# Mutating a minibinder against the epsilon subunit of ATP synthase

The target was the epsilon subunit of bacterial F1 ATP synthase.

Target sequence: MRVKILLPTSIFLDQEVRKIVAEGMGGSFCLLPRHIDYTNALVPGIVTLESDDGQIAYYAVSEGILVKIGHQVLISVRDAVRGDTLEELKQAVDNQFLQSMKQEEASRTALKKLEADTIRRFMELGERVR

Starting binder sequence: HESEEERRRRRKFRSPLLPFIAKVKKKIRRVKKKIKANGDDDPEDQRELAFLQQQLKILEDALEEVDAQ

Predicted complex (target, then binder):
């Protein structure tokens, strides 16, 4: 499936991938090419892309939207940053979140849940990916 | 029957797009109201408007694609 990450003024990324993991309003979700058409509001968090050759790349994104129609996925966010590791990107998300944190108490709870869920899923994915 | 279920699921996908469009339109009106009060910050509000207009176009194009079947 073809994913495009769009910033207000530019295309941040445009490539073929076989798996997308992102953070939506209802929690983490995963998209594969065969998934039905889908839309979600994104919260500040990590988008994980797996290329067709199995390479995994991590991106920190701001809040935005995701729309999947057929094999095309459009992600519109205010900012995006690529990182080499999950730890590096968690800091980027936390810094972004801290600037907005005075607006919402729920953000602290969501970050704690995201950290716990990310660790669990990383361990599960690490076992399955061979 | 399986095809019918898939068609129903696609129609249900169209339904969630409309609330997103409405929310983005509401945010655009809010930012335009700030700009009209004027005064201010021109660059920050203009960037926000452009961002929201881009999101609206993405959502409306998606709705058009679904309607075209």
């Amino acid at each position: 499936m073809r994913v495009k990450i769009l910033l207000p003024t530019s295309i941040f990324l445009d490539q073929e991938v076989r798996k997308i993991v992102a953070e939506g309003m209802g929690g983490s979700f995963c998209l594969l090419p065969r998934h039905i058409d889908y839309t979600n509001a994104l919260v500040p968090g990590i988008v994980t892309l797996e290329s067709d050759d199995g390479q995994i790349a991590y991106y920190a994104v701001s809040e935005g939207i995701l729309v999947k129609i057929g094999h095309q996925v459009l992600i519109s966010v205010r900012d995006a940053v690529r990182g080499d590791t999950l730890e590096e990107l968690k800091q980027a998300v936390d810094n972004q979140f801290l600037q907005s944190m005075k607006q919402e108490e729920a953000s602290r709870t969501a970050l704690k849940k995201l950290e716990a869920d990310t660790i669990r899923r990383f361990m599960e994915l690490g076992e399955r990916v061979r | 029957h399986e095809s019918e279920e898939e068609r129903r699921r696609r129609r249900k996908f169209r339904s969630p797009l409309l609330p997103f469009i409405a929310k983005v339109k509401k945010k655009i009106r809010r930012v335009k109201k700030k700009i009209k009060a004027n005064g201010d910050d021109d660059p920050e509000d203009q960037r926000e408007l452009a961002f929201l207009q881009q999101q609206l176009k993405i959502l409306e194009d998606a709705l058009e694609e679904v309607d075209a079947q």

Every structure and binding outcome here is a computed prediction, with no experimental measurement behind it.

1. The binder was modified by R47Y, and its predicted affinity rose. R47, on the binder's second helix, had made no steady contact with the target. Tyrosine packed against the target's loop residues P8, T9 and R78 and hydrogen-bonded to the backbone of R78. A rigid ring with a polar tip probably suited this partly polar patch better than a flexible positive side chain near another arginine. This variant became the incumbent, the best design so far.

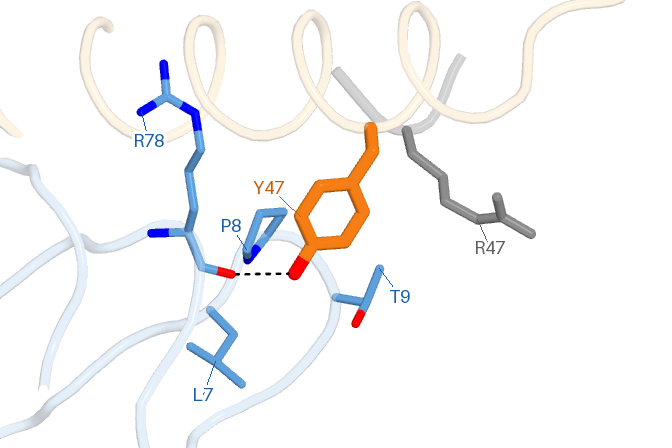
R47Y beside target residues L7, P8, T9 and R78, with the old side chain in gray, the new one in orange and the target's residues in blue. The close-ups each come from a single predicted structure, whose polar contacts are dashed; only those that persist from model to model count as bonds in the text.

2. F20I+E48I+I58Y, when placed in the incumbent, shifted predicted binding sharply for the worse. Binder F20 had rested on target N40 and A41, binder E48 had formed a salt bridge with target R78, and binder I58 had sat against the target's hydrophobic I65, V67 and L74. The variant could not be docked with confidence, so its new contacts were unknown. Tyrosine may have crowded the patch that isoleucine fitted, but no single mutation could be blamed. The incumbent stayed.

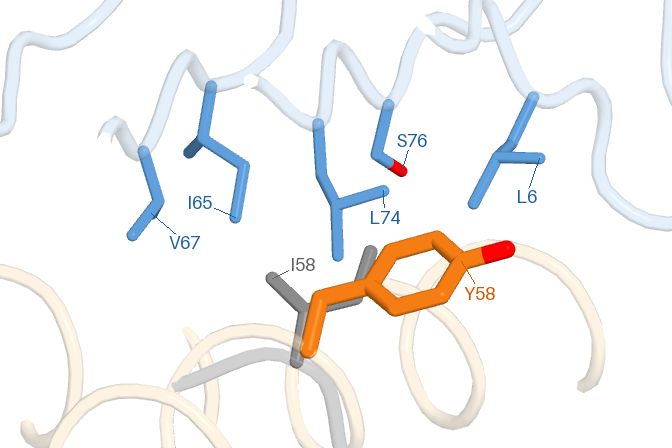
I58Y near target residues L6, I65, V67, L74 and S76, with the variant overlaid on the earlier design's pose.

3. For this binder, P16K greatly helped predicted binding. Proline, in the first helix, had packed against target T39, whereas lysine only grazed it, so contacts did not explain the gain. Proline lacks the backbone NH that a helix uses for hydrogen bonding, and removing it may have let this stretch sit better against the target. K16 was carried forward alongside Y47.

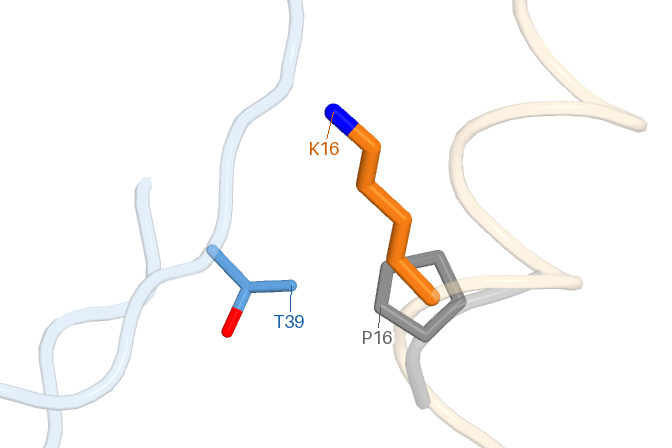
P16K next to target residue T39.

4. Introduced into the incumbent, F13W+F20R+Y47M produced a loss in predicted binding. Like the phenylalanine before it, binder W13 lay on target D37, Y38 and T39, but it touched V67 in place of I69. Binder R20 kept target T39 and N40 and gave up A41, while binder M47 kept P8 and T9 and lost both the packing and the hydrogen bond with R78. Elsewhere, binder L17 came away from target T39, and binder E65 from target I69. The interface seemed to loosen in several places, with no one mutation singled out, and the variant was dropped.

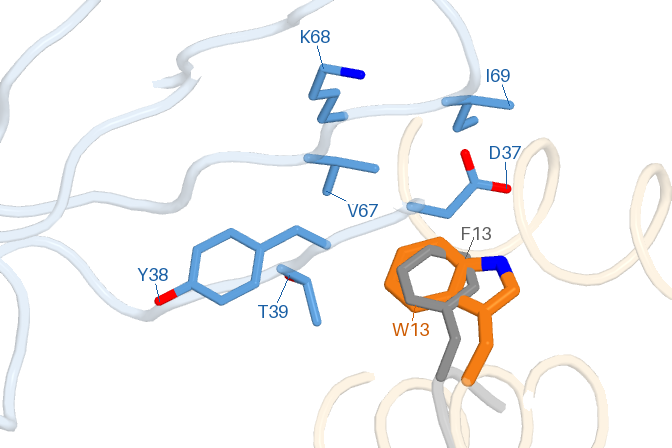
F13W among target residues D37, Y38, T39, V67, K68 and I69.

5. Introducing F13Y left predicted binding intact. Tyrosine preserved the phenylalanine's packing on target D37, Y38, T39 and I69 and added a hydrogen bond to T39. A hydroxyl gives up bonds to water when it bonds to a protein, which may be why the addition brought no clear gain. F13 stayed.

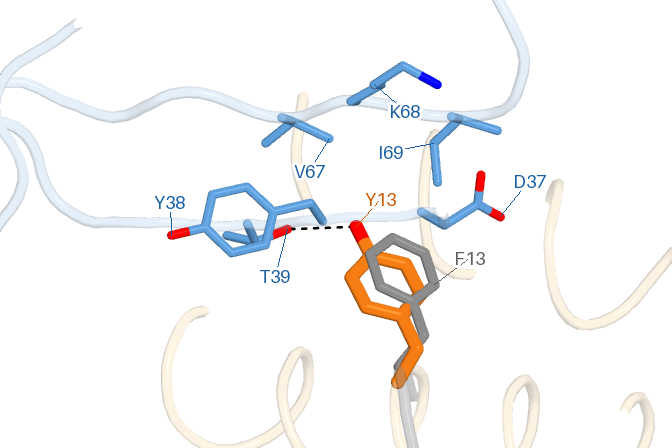
F13Y with target residues D37, Y38, T39, V67, K68 and I69, the old binder overlaid on the new pose.

6. When introduced into this binder, K27R had no clear effect on modelled binding. The lysine, on the first helix, had no lasting partner on the target, while arginine formed a salt bridge with target E63. Ion pairs at the edge of an interface compete with water and often contribute little, which could have applied here. The mutation was not kept.

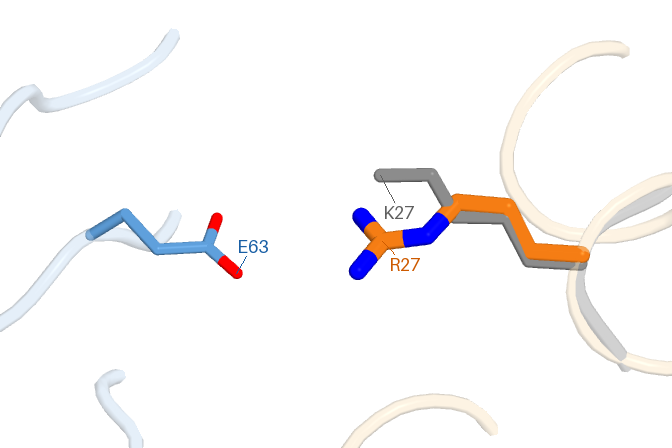
K27R and target residue E63.

7. With K32R, the binder's predicted affinity held steady. Neither side chain at this first-helix position engaged the target consistently, and the swap preserved the positive charge. The incumbent kept K32.

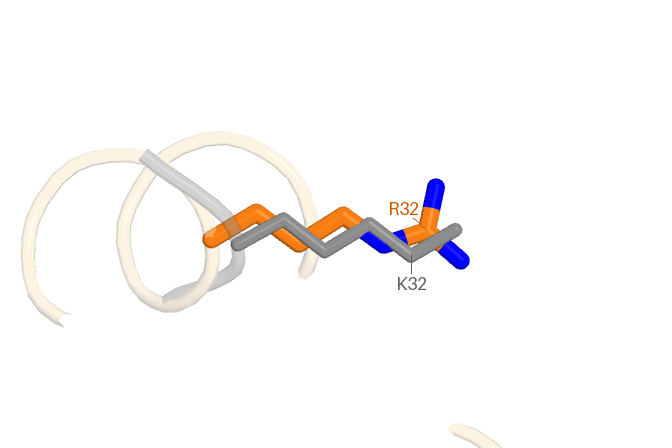
K32R, with no target residue close enough to be drawn.

8. A50L, placed in the incumbent, left predicted binding about where it was. Alanine, on the second helix, had brushed target P8, and leucine brushed P8 and T9 without settling against either. The larger side chain probably buried too little surface to matter, and A50 remained.

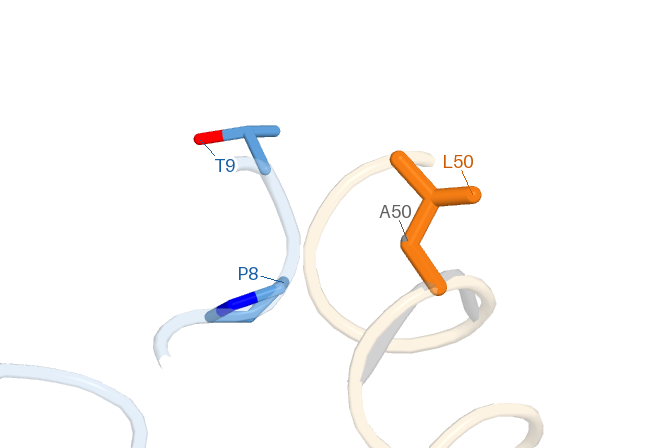
A50L near target residues P8 and T9.

9. For this binder, F51L+Q54M+E65Q was neutral for predicted binding. Binder L51 covered the same target residues as the phenylalanine: P8, V77 and R78. Binder Q54 had packed on target L6 and hydrogen-bonded to S76 and the backbone of L7, and methionine traded those bonds for packing across L6, L7, P8 and S76. Binder Q65 still leaned on target I69, and binder Q55 gained a hydrogen bond to the backbone of target S76. The new contacts may have offset the lost ones. None of these mutations was kept.

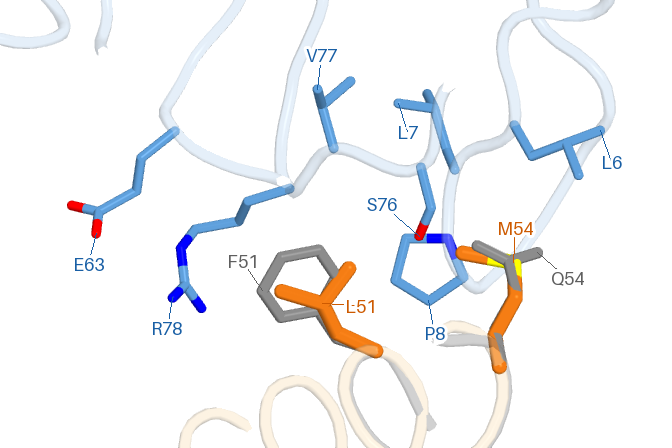
F51L and Q54M with target residues L6, L7, P8, E63, S76, V77 and R78.

10. Introduced into the incumbent, K16Y produced no net change in predicted binding. Tyrosine, like lysine, only skimmed target T39. That such different side chains performed alike suggested that the earlier gain here came from removing proline, more than from adding a charge. K16 stayed.

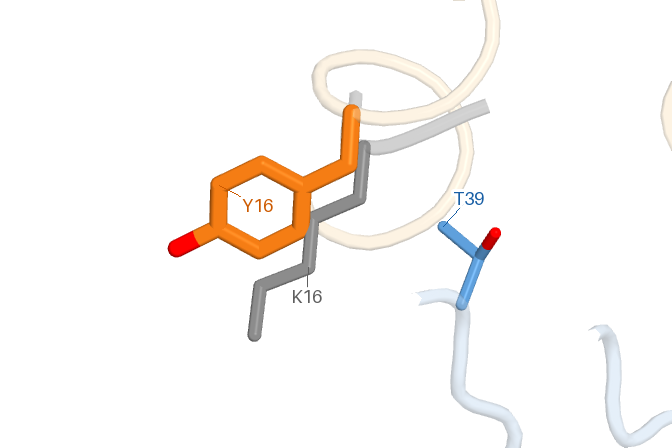
K16Y next to target residue T39.

11. Introducing R11L+K12R+P19G raised predicted binding. All three positions lay in the first helix, and none had a steady target contact before or after, so contacts offered no explanation. Losing another proline might have changed how the helix sat, although glycine is itself a poor helix former and the mutations were never tested separately. All three joined K16 and Y47 in the new incumbent.

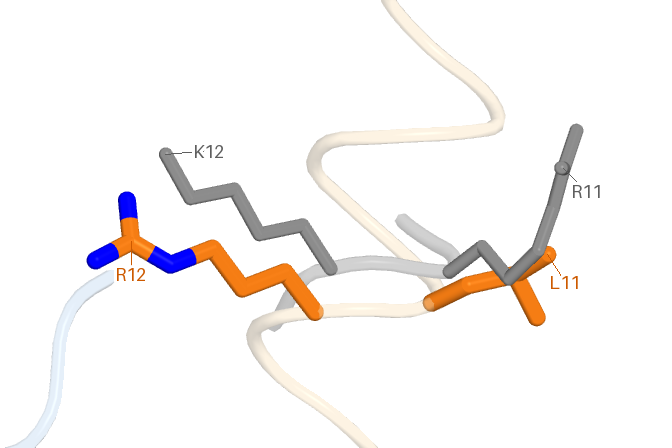
R11L and K12R, with no target residue close enough to be drawn.

12. When introduced into this binder, L17Y severely impaired predicted binding. Leucine, on the first helix, had packed against target T39, and tyrosine kept that contact while also reaching V67. Despite touching more of the target, the bulky ring and its hydroxyl may have fitted poorly between the binder and the target's strands. L17 was retained.

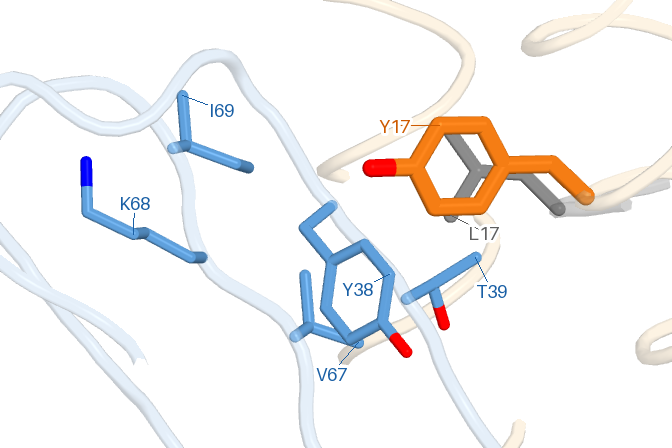
L17Y among target residues Y38, T39, V67, K68 and I69.

13. The binder was modified by Y47R+Q54N+I58V, and its predicted affinity fell. Back as arginine, binder position 47 lost its packing on target P8 and R78 and its hydrogen bond to the R78 backbone. Binder N54 kept the hydrogen bonds to target L7 and S76 but no longer packed on L6. Binder V58 still met target V67 and L74, while binder A62 lost touch with I69. Undoing the first variant's gain was a likely contributor, though the shorter side chains may also have cost something. The incumbent stood.

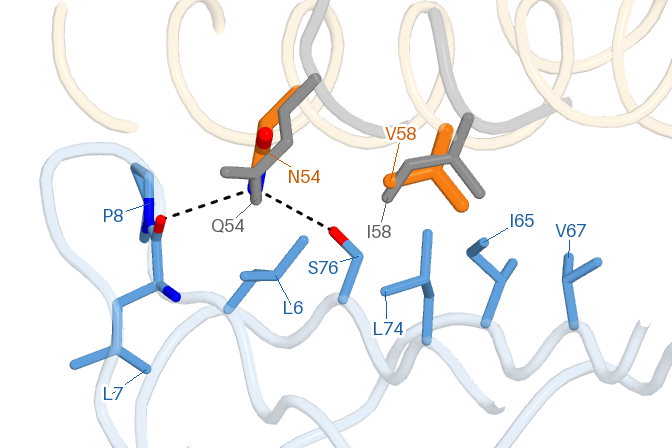
I58V and Q54N with target residues L6, L7, P8, I65, V67, L74 and S76.

14. E48A, when placed in the incumbent, left modelled binding essentially unchanged. The glutamate's salt bridge with target R78 disappeared, and alanine made no steady contact in its place. The bridge apparently contributed little, but removing it offered no advantage, so E48 stayed.

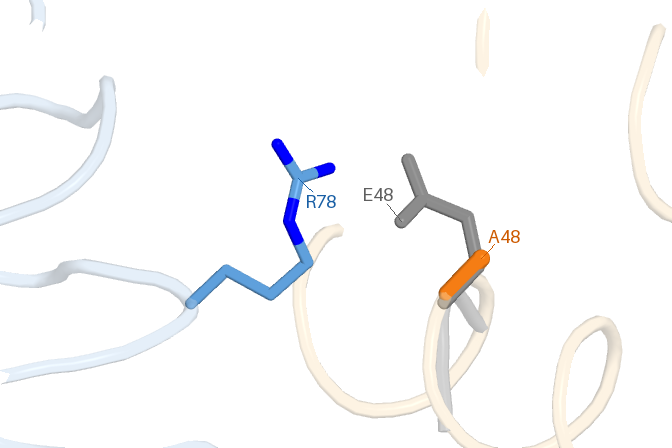
E48A and target residue R78.

15. For this binder, F51M was predicted to be binding-neutral. Methionine took over the ring's packing on target P8, V77 and R78, and binder Q55 again picked up a hydrogen bond to the backbone of target S76. Together with the earlier leucine, this suggested that a sizeable hydrophobic side chain was enough here, aromatic or not. F51 was kept.

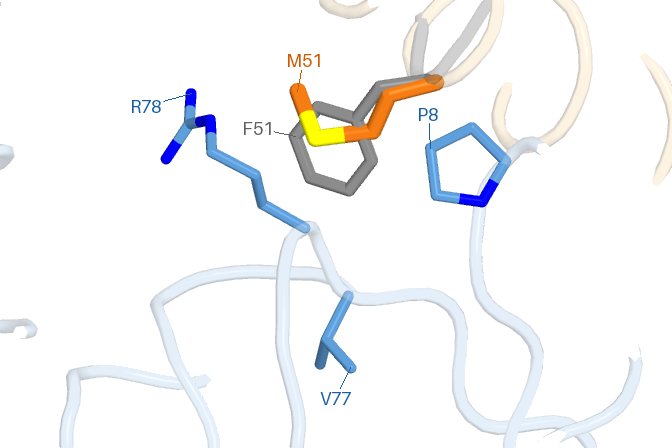
F51M with target residues P8, V77 and R78, the old binder overlaid on the new pose.

16. Introduced into the incumbent, E48K produced no net change in predicted binding. The salt bridge with target R78 was lost, and lysine found no stable partner. Even a reversed charge was tolerated, perhaps because the flexible side chain could turn toward water. E48 remained.

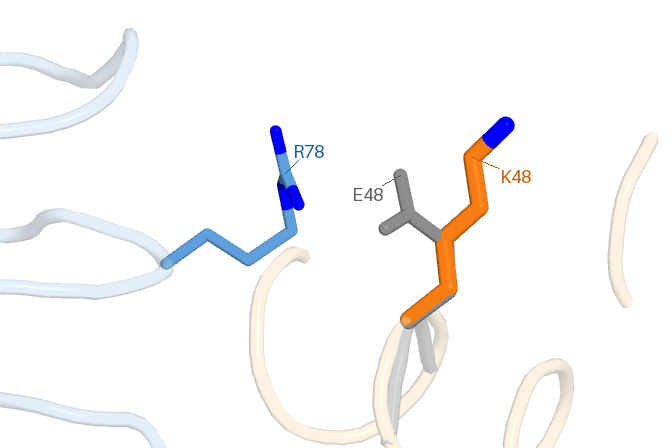
E48K and target residue R78.

17. Introducing K16T left predicted binding intact. Lysine packed against target T39 in this incumbent, and threonine did the same. With lysine, tyrosine and threonine all performing similarly, avoiding proline looked like the main requirement at binder position 16. The incumbent was unchanged.

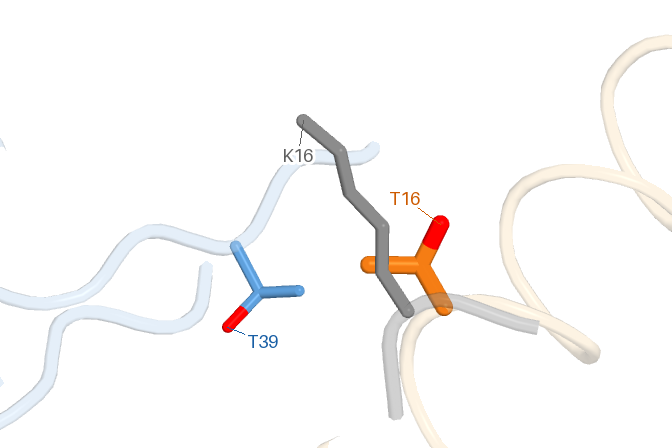
K16T next to target residue T39.

The best design overall came from variant 11 and carried R11L+K12R+P16K+P19G+R47Y. It was predicted to bind far better than the starting binder, and its interface was modelled with confidence.

Final binder sequence: HESEEERRRRLRFRSKLLGFIAKVKKKIRRVKKKIKANGDDDPEDQYELAFLQQQLKILEDALEEVDAQ

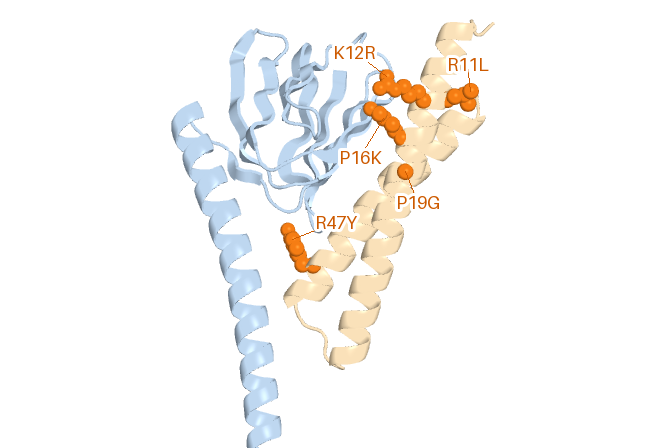
The whole final complex, with the target in pale blue, the binder in pale orange and the side chains that differ from the start as orange spheres.

The predictions favored a binder that covered the target's strands and neighboring loops with two helices. On the first, F13, L17 and F20 packed along the target stretch from D37 to A41. Position 13 accepted phenylalanine or tyrosine, position 17 did much better with leucine than tyrosine, and position 16 took varied side chains in place of proline. Phenylalanine was the safe choice at 20, although its replacements were only tested in combinations.

On the second helix, the predictions favored tyrosine at 47, against target P8 and R78, and a large hydrophobic residue at 51, over target P8, V77 and R78. Binder Q54 met target L6, L7 and S76, with methionine tolerated in one combination. Binder Q55, I58, L59, A62 and E65 covered the target's hydrophobic I65, V67, I69 and L74. Isoleucine was the safe choice at 58, where both substitutions came in combinations that fared worse.

The choices to avoid were proline at 16, tyrosine at 17 and arginine at 47. Salt bridges to target E63 and R78 made little difference to predicted binding, so well-fitted packing looked like a better investment than extra charge pairs.